Researcher: The site on this target, a PadR-like family transcriptional regulator, poses a mixed problem. Its helices offer greasy side chains such as F26, L104, L111 and I114, but N30, N31, Q34 and T110 sit among them and want polar partners. A binder has to cover the first group without stranding the second. These are the two sequences I'm starting from.

Target: MSTDLGTAEGMESRELVHFVTQQTRFALINNILQHPEQLPSMYELEELNPSVSEATVYKHVQKLIDAGIVKEVALDDDQRRQGYPWKFYGLTENGREFLDDHNLLAAEETLQQIYKTISDKPEKMVKYENAPRPEDA
Starting binder: NRRRRRDDDDDDDDEEIEALLIAIAVYLEQAGIIFRNFPYLPPGAIKIAMEDLRELIRELRRKLA

Computed backbone of the complex, before any changes:
């Protein structure tokens, strides 16, 4: 990667495109896009990226949050269930608009359709996919 | 219909063609990610990916015509 990791707001468009297309960060954005609610938990993101450490996944999600591309959303305390995730990660309105403007959402519908054909998922993945999400995502 | 108009439309078409070429390249990379996530995808998944790619190519052809 030729750009500074962790670059935040104020990046020029070319720098931000390079930032979001870094291998791990782009995979994470696509993991969000393919998700049925477009709101995976951290556990789902980690499961989909077994070739990188959990710490690395967390680091890149934070970089995407700091850049304003991804948001963390949480269930209210009274909605949380023991043993289920209550924090989820989705695209911000600005992040979605930026990606769309630069044709980085080209496969969004395709990813959604392909994901629906997948029936042979680990039990843990199915559990976390079925965890309730906030309604206003 | 004549192409005699030398206005902003021609410049916009060139930018749209470049954007479509980028979108096709990005599409292929994005599709590759889900195939790496799930290496044993059903034949229906491949059909979906190919049909959607063909639509992008059709759109590019329309802009090049």
């Amino acid at each position: 990667m030729s750009t500074d990791l962790g670059t935040a707001e104020g990046m020029e468009s070319r720098e931000l495109v390079h930032f979001v297309t870094q291998q791990t960060r782009f995979a994470l954005i696509n993991n969000i896009l393919q998700h049925p609610e477009q709101l995976p938990s951290m556990y789902e993101l980690e499961e989909l990226n077994p070739s990188v450490s959990e710490a690395t996944v967390y680091k890149h999600v934070q970089k995407l949050i700091d850049a304003g591309i991804v948001k963390e959303v949480a269930l209210d305390d009274d909605q949380r269930r023991q043993g289920y995730p209550w924090k989820f990660y989705g695209l911000t309105e600005n992040g979605r608009e930026f990606l769309d403007d630069h044709n980085l959402l080209a496969a969004e519908e395709t990813l959604q359709q392909i994901y629906k054909t997948i029936s042979d998922k680990p039990e843990k993945m199915v559990k976390y996919e079925n965890a309730p999400r906030p309604e206003d995502a | 219909n004549r192409r005699r108009r030398r206005d902003d439309d021609d410049d916009d078409d060139d930018e749209e063609i470049e954007a479509l070429l980028i979108a096709i390249a990005v599409y292929l990379e994005q599709a590759g990610i889900i195939f790496r996530n799930f290496p044993y995808l059903p034949p229906g998944a491949i059909k979906i990916a190919m049909e959607d790619l063909r639509e992008l190519i059709r759109e590019l052809r329309r802009k090049l015509a």

Modeller: Keep one caution in view: the structures and the binding outcomes here all come from a prediction model, and no assay has measured any of them. In the starting pose, the binder's helix 2 supplies most of the contacts. V26, Y27, Q30, I33 and I34 lie along the target's helices, and N37 hydrogen-bonds to N31 and Q34. A loop with F38, L41 and P42 follows, then helix 3 with A45, I48 and D52.

Researcher: Trial 1 is A23K. A23 is on the binder's helix 2, and its small methyl group rests against the target's N103. What does a long, charged side chain do there?

Modeller: It is predicted to improve binding, so A23K is carried forward in the new incumbent. K23 keeps the N103 contact and adds A106. The likely reason is reach: lysine's long chain covers more of the target than a methyl group can.

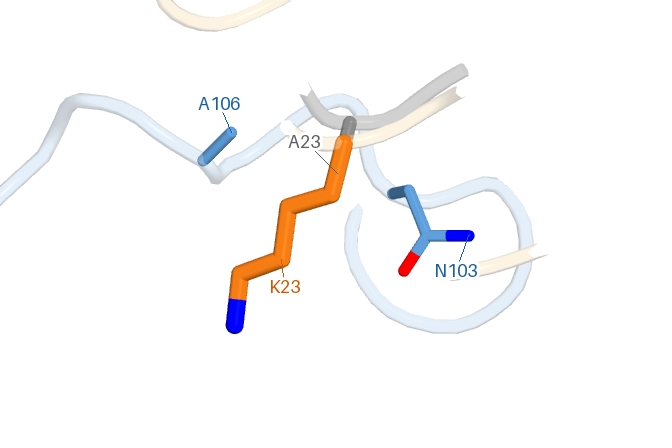
A23K, with the old side chain in gray, the new one in orange and the target's N103 and A106 in blue. In every panel, a dashed line is a polar contact in that particular model; the text counts only contacts that most of the models share.

Researcher: Trial 2 is A45L. A45 is on helix 3, against the target's I114. Leucine is also greasy, but larger.

Modeller: Predicted affinity is far lower, and the incumbent stays. The model no longer settles on a reliable pose, so there are no new contacts to interpret. Leucine's extra bulk is the probable cause, since its greasy character should suit I114.

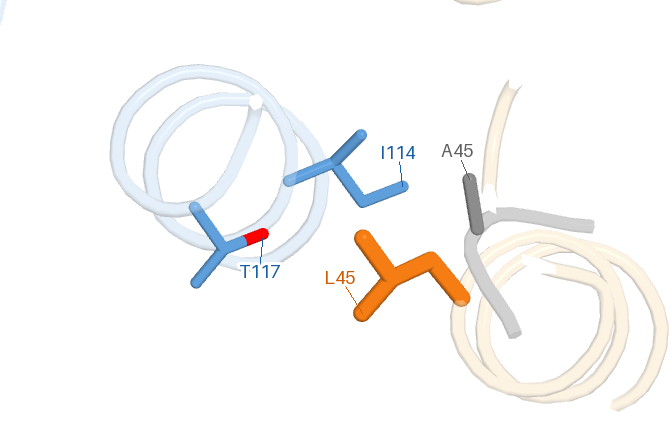
A45L, drawn with the target's I114 and T117.

Researcher: Trial 3 returns to position 23 with K23Y. The lysine now touches N103 and A106. Could an aromatic ring do the same job?

Modeller: The mutation is predicted to impair binding, and K23 stays. Yet Y23 touches the same two residues, and its side chain gains a hydrogen bond to the backbone of A106. The contacts therefore don't explain the result. Loss of lysine's positive charge is one possibility.

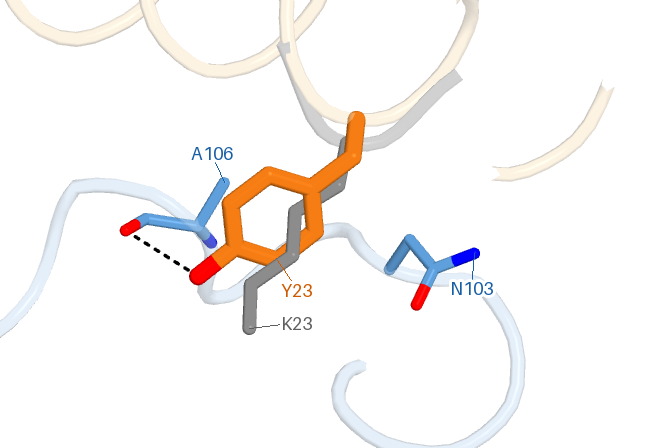
K23Y, drawn with the target's N103 and A106.

Researcher: Trial 4 is P42V, in the loop between the binder's two helices. P42 sits against the target's T117. Valine is similar in size and also apolar.

Modeller: This one is predicted to diminish binding severely, so P42 is kept. The pose becomes unreliable, leaving no contacts to compare. As size and polarity change little, the loss of proline's stiffening effect on the loop is a reasonable suspect.

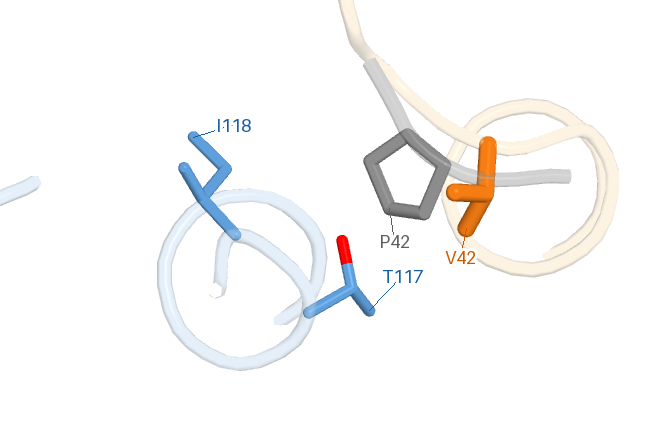
P42V, with the variant laid onto the earlier design's pose, and the target's T117 and I118.

Researcher: Trial 5 is D14E, near the start of helix 2. D14 has no steady contact with the target, and the mutation keeps the negative charge.

Modeller: Predicted affinity is essentially unchanged, and the incumbent keeps D14. E14 makes no steady contact either. A like-for-like charge away from the interface gives the target little to notice.

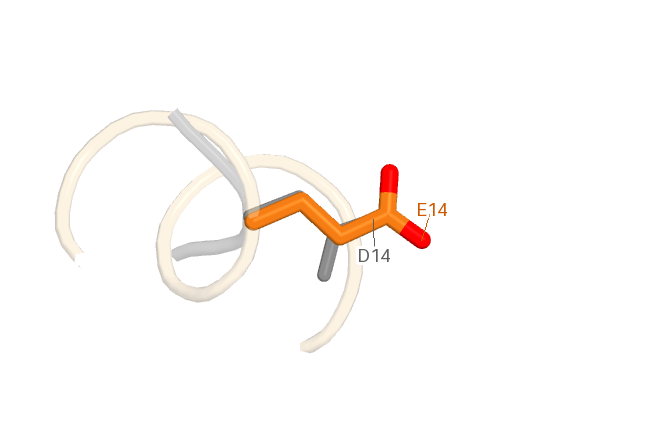
D14E, with the old binder laid onto the new pose; no target residue is close enough to be drawn.

Researcher: Trial 6 is P42Y. The proline against T117 is replaced again, this time by a large aromatic residue with a hydroxyl.

Modeller: Binding is again predicted to drop sharply, and P42 remains. No dependable pose survives. Valine and tyrosine differ greatly in size, but neither has proline's rigid ring, which fits the idea that the loop needs that restraint.

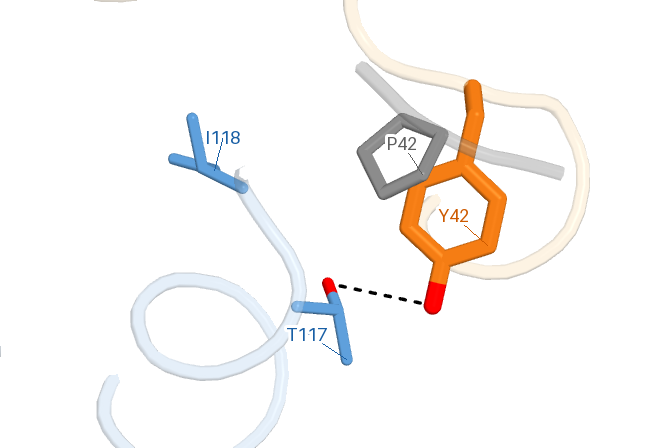
P42Y, drawn with the target's T117 and I118.

Researcher: Trial 7 is F38P, in the same loop. F38 touches the target's L48, Y115, I118 and K121. Here a proline would be introduced, not removed.

Modeller: The mutation is predicted to impair binding badly, so F38 stays. The model cannot place this variant with confidence. Proline is much smaller than phenylalanine and has no aromatic ring, so it probably cannot cover the same broad patch.

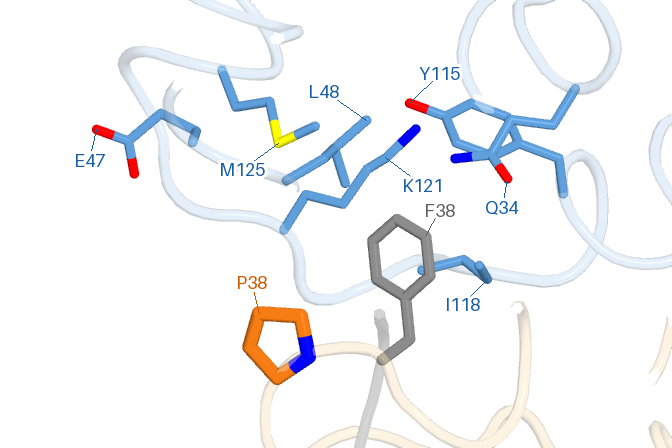
F38P, with the variant laid onto the earlier design's pose, among the target's Q34, E47, L48, Y115, I118, K121 and M125.

Researcher: Trial 8 is Y27F. Y27 is in the middle of helix 2, against the target's A106, A107 and T110. The mutation removes only a hydroxyl.

Modeller: It is predicted to boost binding strongly, and Y27F joins A23K in the incumbent. F27 touches the same three residues. The old hydroxyl had no recorded hydrogen bond to the target, so the gain may come from no longer holding a polar group against a mostly apolar surface.

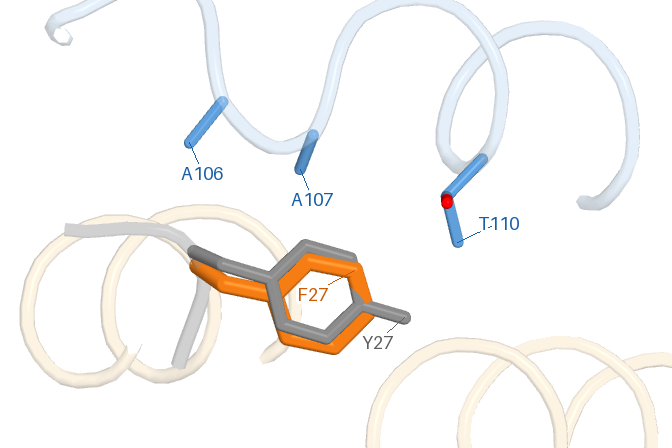
Y27F, drawn with the target's A106, A107 and T110.

Researcher: Trial 9 is I34F, further along helix 2. I34 nestles among the target's Q34, L111, I114 and Y115. Would a larger aromatic side chain fill that space better?

Modeller: Predicted affinity is lower, and I34 stays. F34 touches the same four residues, and the binder's P42 gains I118. However, I33 loses N30, and N37 loses its hydrogen bonds to N31 and Q34. The bulkier ring probably disturbs its neighbours.

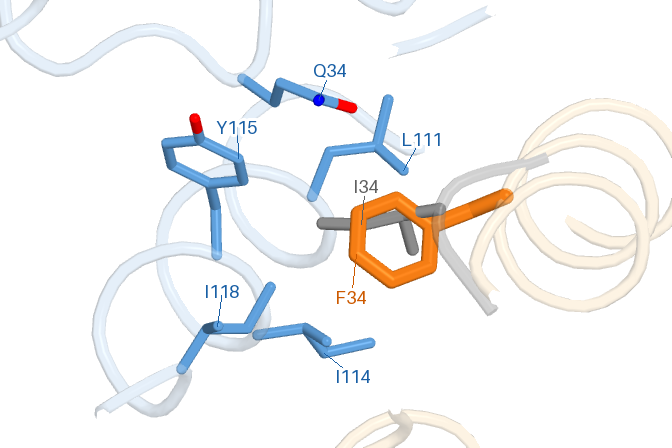
I34F, drawn with the target's Q34, L111, I114, Y115 and I118.

Researcher: Trial 10 is A19S, a small polar change early in helix 2. A19 only grazes the target's N103.

Modeller: Binding is predicted to stay about the same, and A19 is retained. S19 grazes N103 just as lightly. With so little contact before or after, a single added hydroxyl has little to act on.

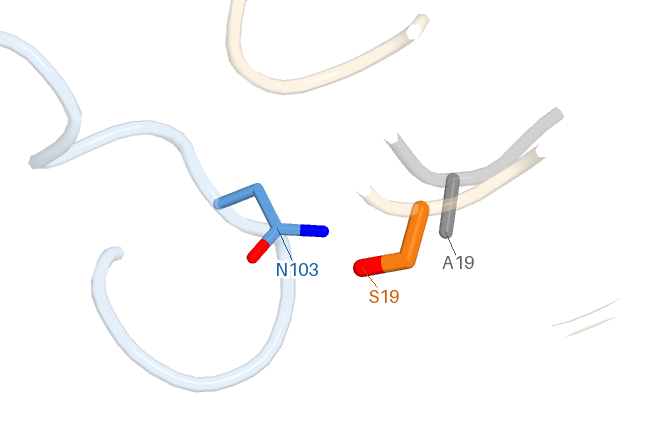
A19S, drawn with the target's N103.

Researcher: Trial 11 is A45W. The alanine on helix 3, facing I114, now becomes the largest side chain available.

Modeller: The mutation is predicted to diminish binding by a wide margin, so A45 stays. As with leucine, the model finds no trustworthy pose. Excess size remains the simplest explanation.

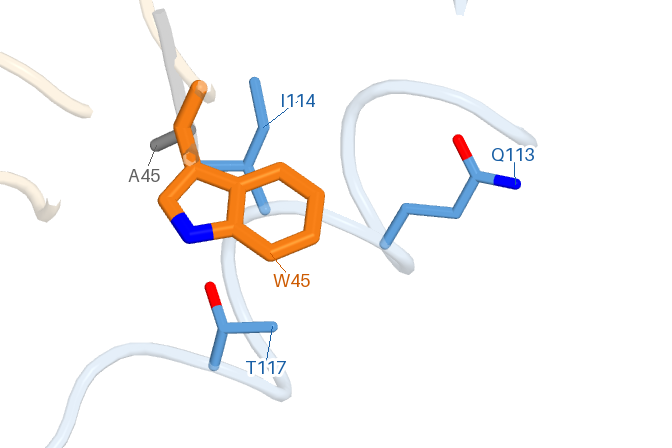
A45W, drawn with the target's Q113, I114 and T117.

Researcher: Trial 12 is Y40N, in the loop. Y40 makes only a marginal contact with the target's D120, and the mutation exchanges a ring for a small amide.

Modeller: There is no real change in predicted affinity, and Y40 is kept. N40 is equally marginal against D120. Nearby, L41 gains I114 while F35 loses it. That looks like an even trade.

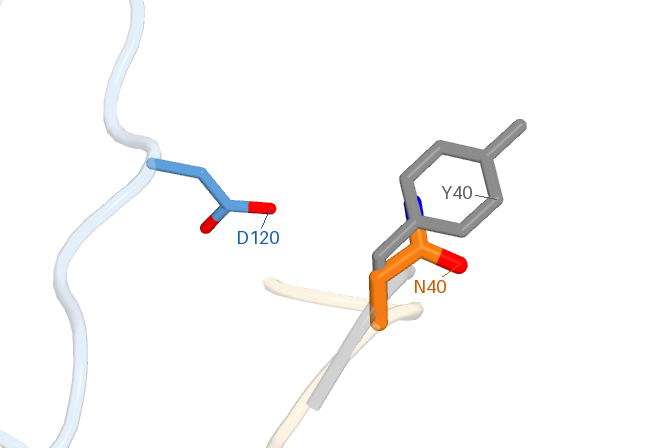
Y40N, drawn with the target's D120.

Researcher: Trial 13 is A45V, the most modest enlargement so far of the alanine that faces I114.

Modeller: Even this is predicted to impair binding heavily, and the incumbent is unchanged. This time the contacts can be read: V45 keeps I114 and adds T117, but V26, F27 and Q30 on helix 2 all lose contacts with A106. Valine's added bulk may push the binder out of its best fit, which agrees with the leucine and tryptophan results.

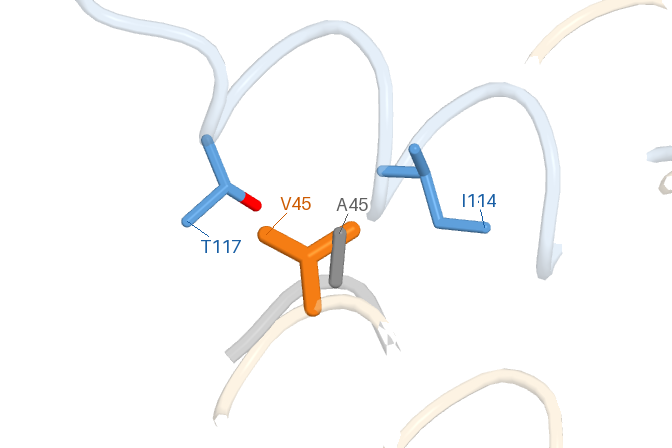
A45V, drawn with the target's I114 and T117.

Researcher: Trial 14 is A31V, on helix 2. A31 just brushes the target's L111. The added bulk is the same as in the previous trial, but at a different position.

Modeller: Here it is predicted to improve binding, so A31V is carried forward with A23K and Y27F. V31 lightly touches A107, T110 and L111, although L41 loses I118. A little more apolar surface facing this side of the target is the likely benefit.

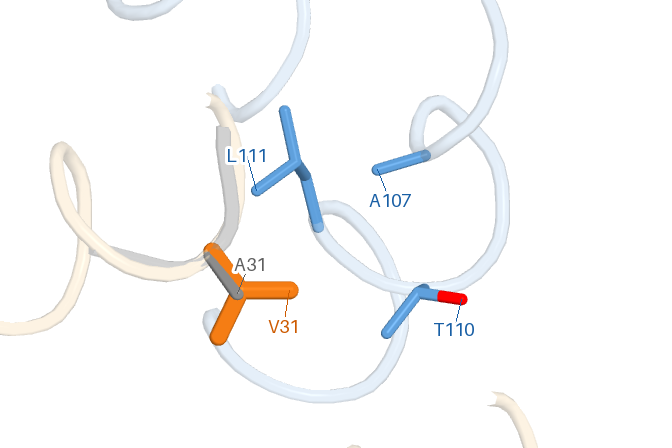
A31V, drawn with the target's A107, T110 and L111.

Researcher: Trial 15 is D7G, in the loop before helix 2. D7 has no steady contact with the target, and glycine removes both side chain and charge.

Modeller: Predicted affinity barely moves, and D7 stays. G7 has no steady contact either, so the interface has no evident reason to respond.

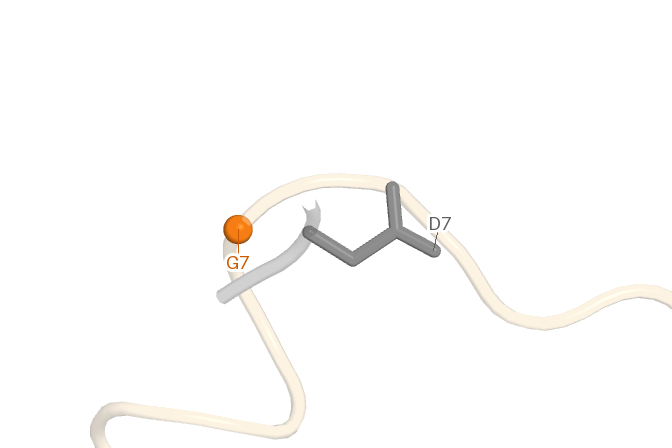
D7G; no target residue is close enough to be drawn.

Researcher: Trial 16 is I34F once more, now with V31 in the incumbent. I34 still touches Q34, L111, I114 and Y115. Does the new neighbour alter the answer?

Modeller: It does not: the mutation is again predicted to impair binding, and I34 is kept. F34 now reaches I118 as well, and P42 also gains I118. But N37 again loses its hydrogen bonds to N31 and Q34, and F38 loses K121. Extra ring contact seems not to repay what the neighbours give up.

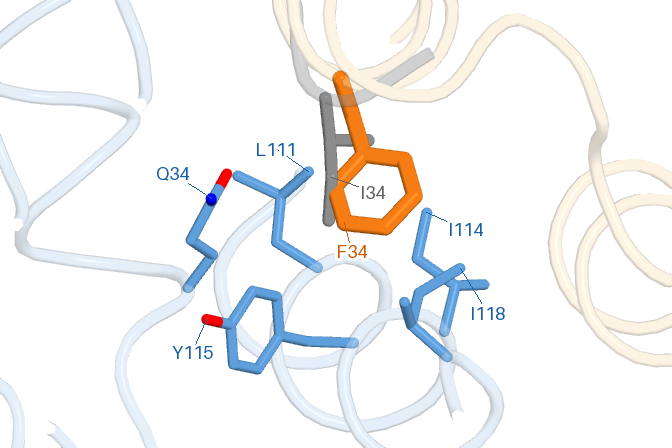
I34F, drawn with the target's Q34, L111, I114, Y115 and I118.

Researcher: Which design does that leave as the best overall?

Modeller: The incumbent from trial 14, which carries A23K, Y27F and A31V. Its predicted affinity is far higher than the starting design's, and its interface is modelled with confidence.

Final binder: NRRRRRDDDDDDDDEEIEALLIKIAVFLEQVGIIFRNFPYLPPGAIKIAMEDLRELIRELRRKLA

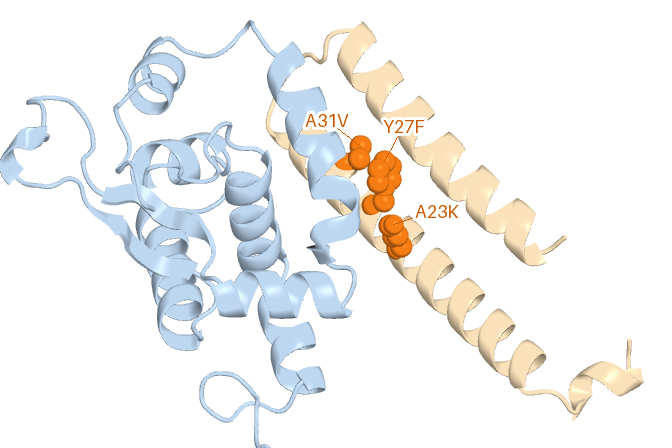
The whole final complex, with the target in pale blue, the binder in pale orange and the side chains that differ from the start as orange spheres.

Researcher: So what does this target want from a binder?

Modeller: The predictions favor a helix 2 that is apolar where it meets A106, A107 and L111. Phenylalanine suits position 27 better than tyrosine, and valine suits 31 better than alanine. Position 34 prefers isoleucine; phenylalanine falls short both with and without V31.

Polar residues belong where they have partners. In the final pose, Q30 hydrogen-bonds to N30, N37 to N31 and Q34, and D52 to T110. None of these three was mutated, but the losses around N37 in both I34F trials suggest protecting it.

Position 23 favors lysine over both alanine and tyrosine, though the reason is less certain, because K23 has no steady contact in the final pose.

In the loop, the predictions favor keeping F38 for its broad apolar contact and P42 probably for its stiffness. On helix 3, position 45 should stay small: valine, leucine and tryptophan all cost heavily. Changes at positions 7, 14, 19 and 40, which touch the target lightly or not at all, make little predicted difference, so effort is better spent on the central contacts.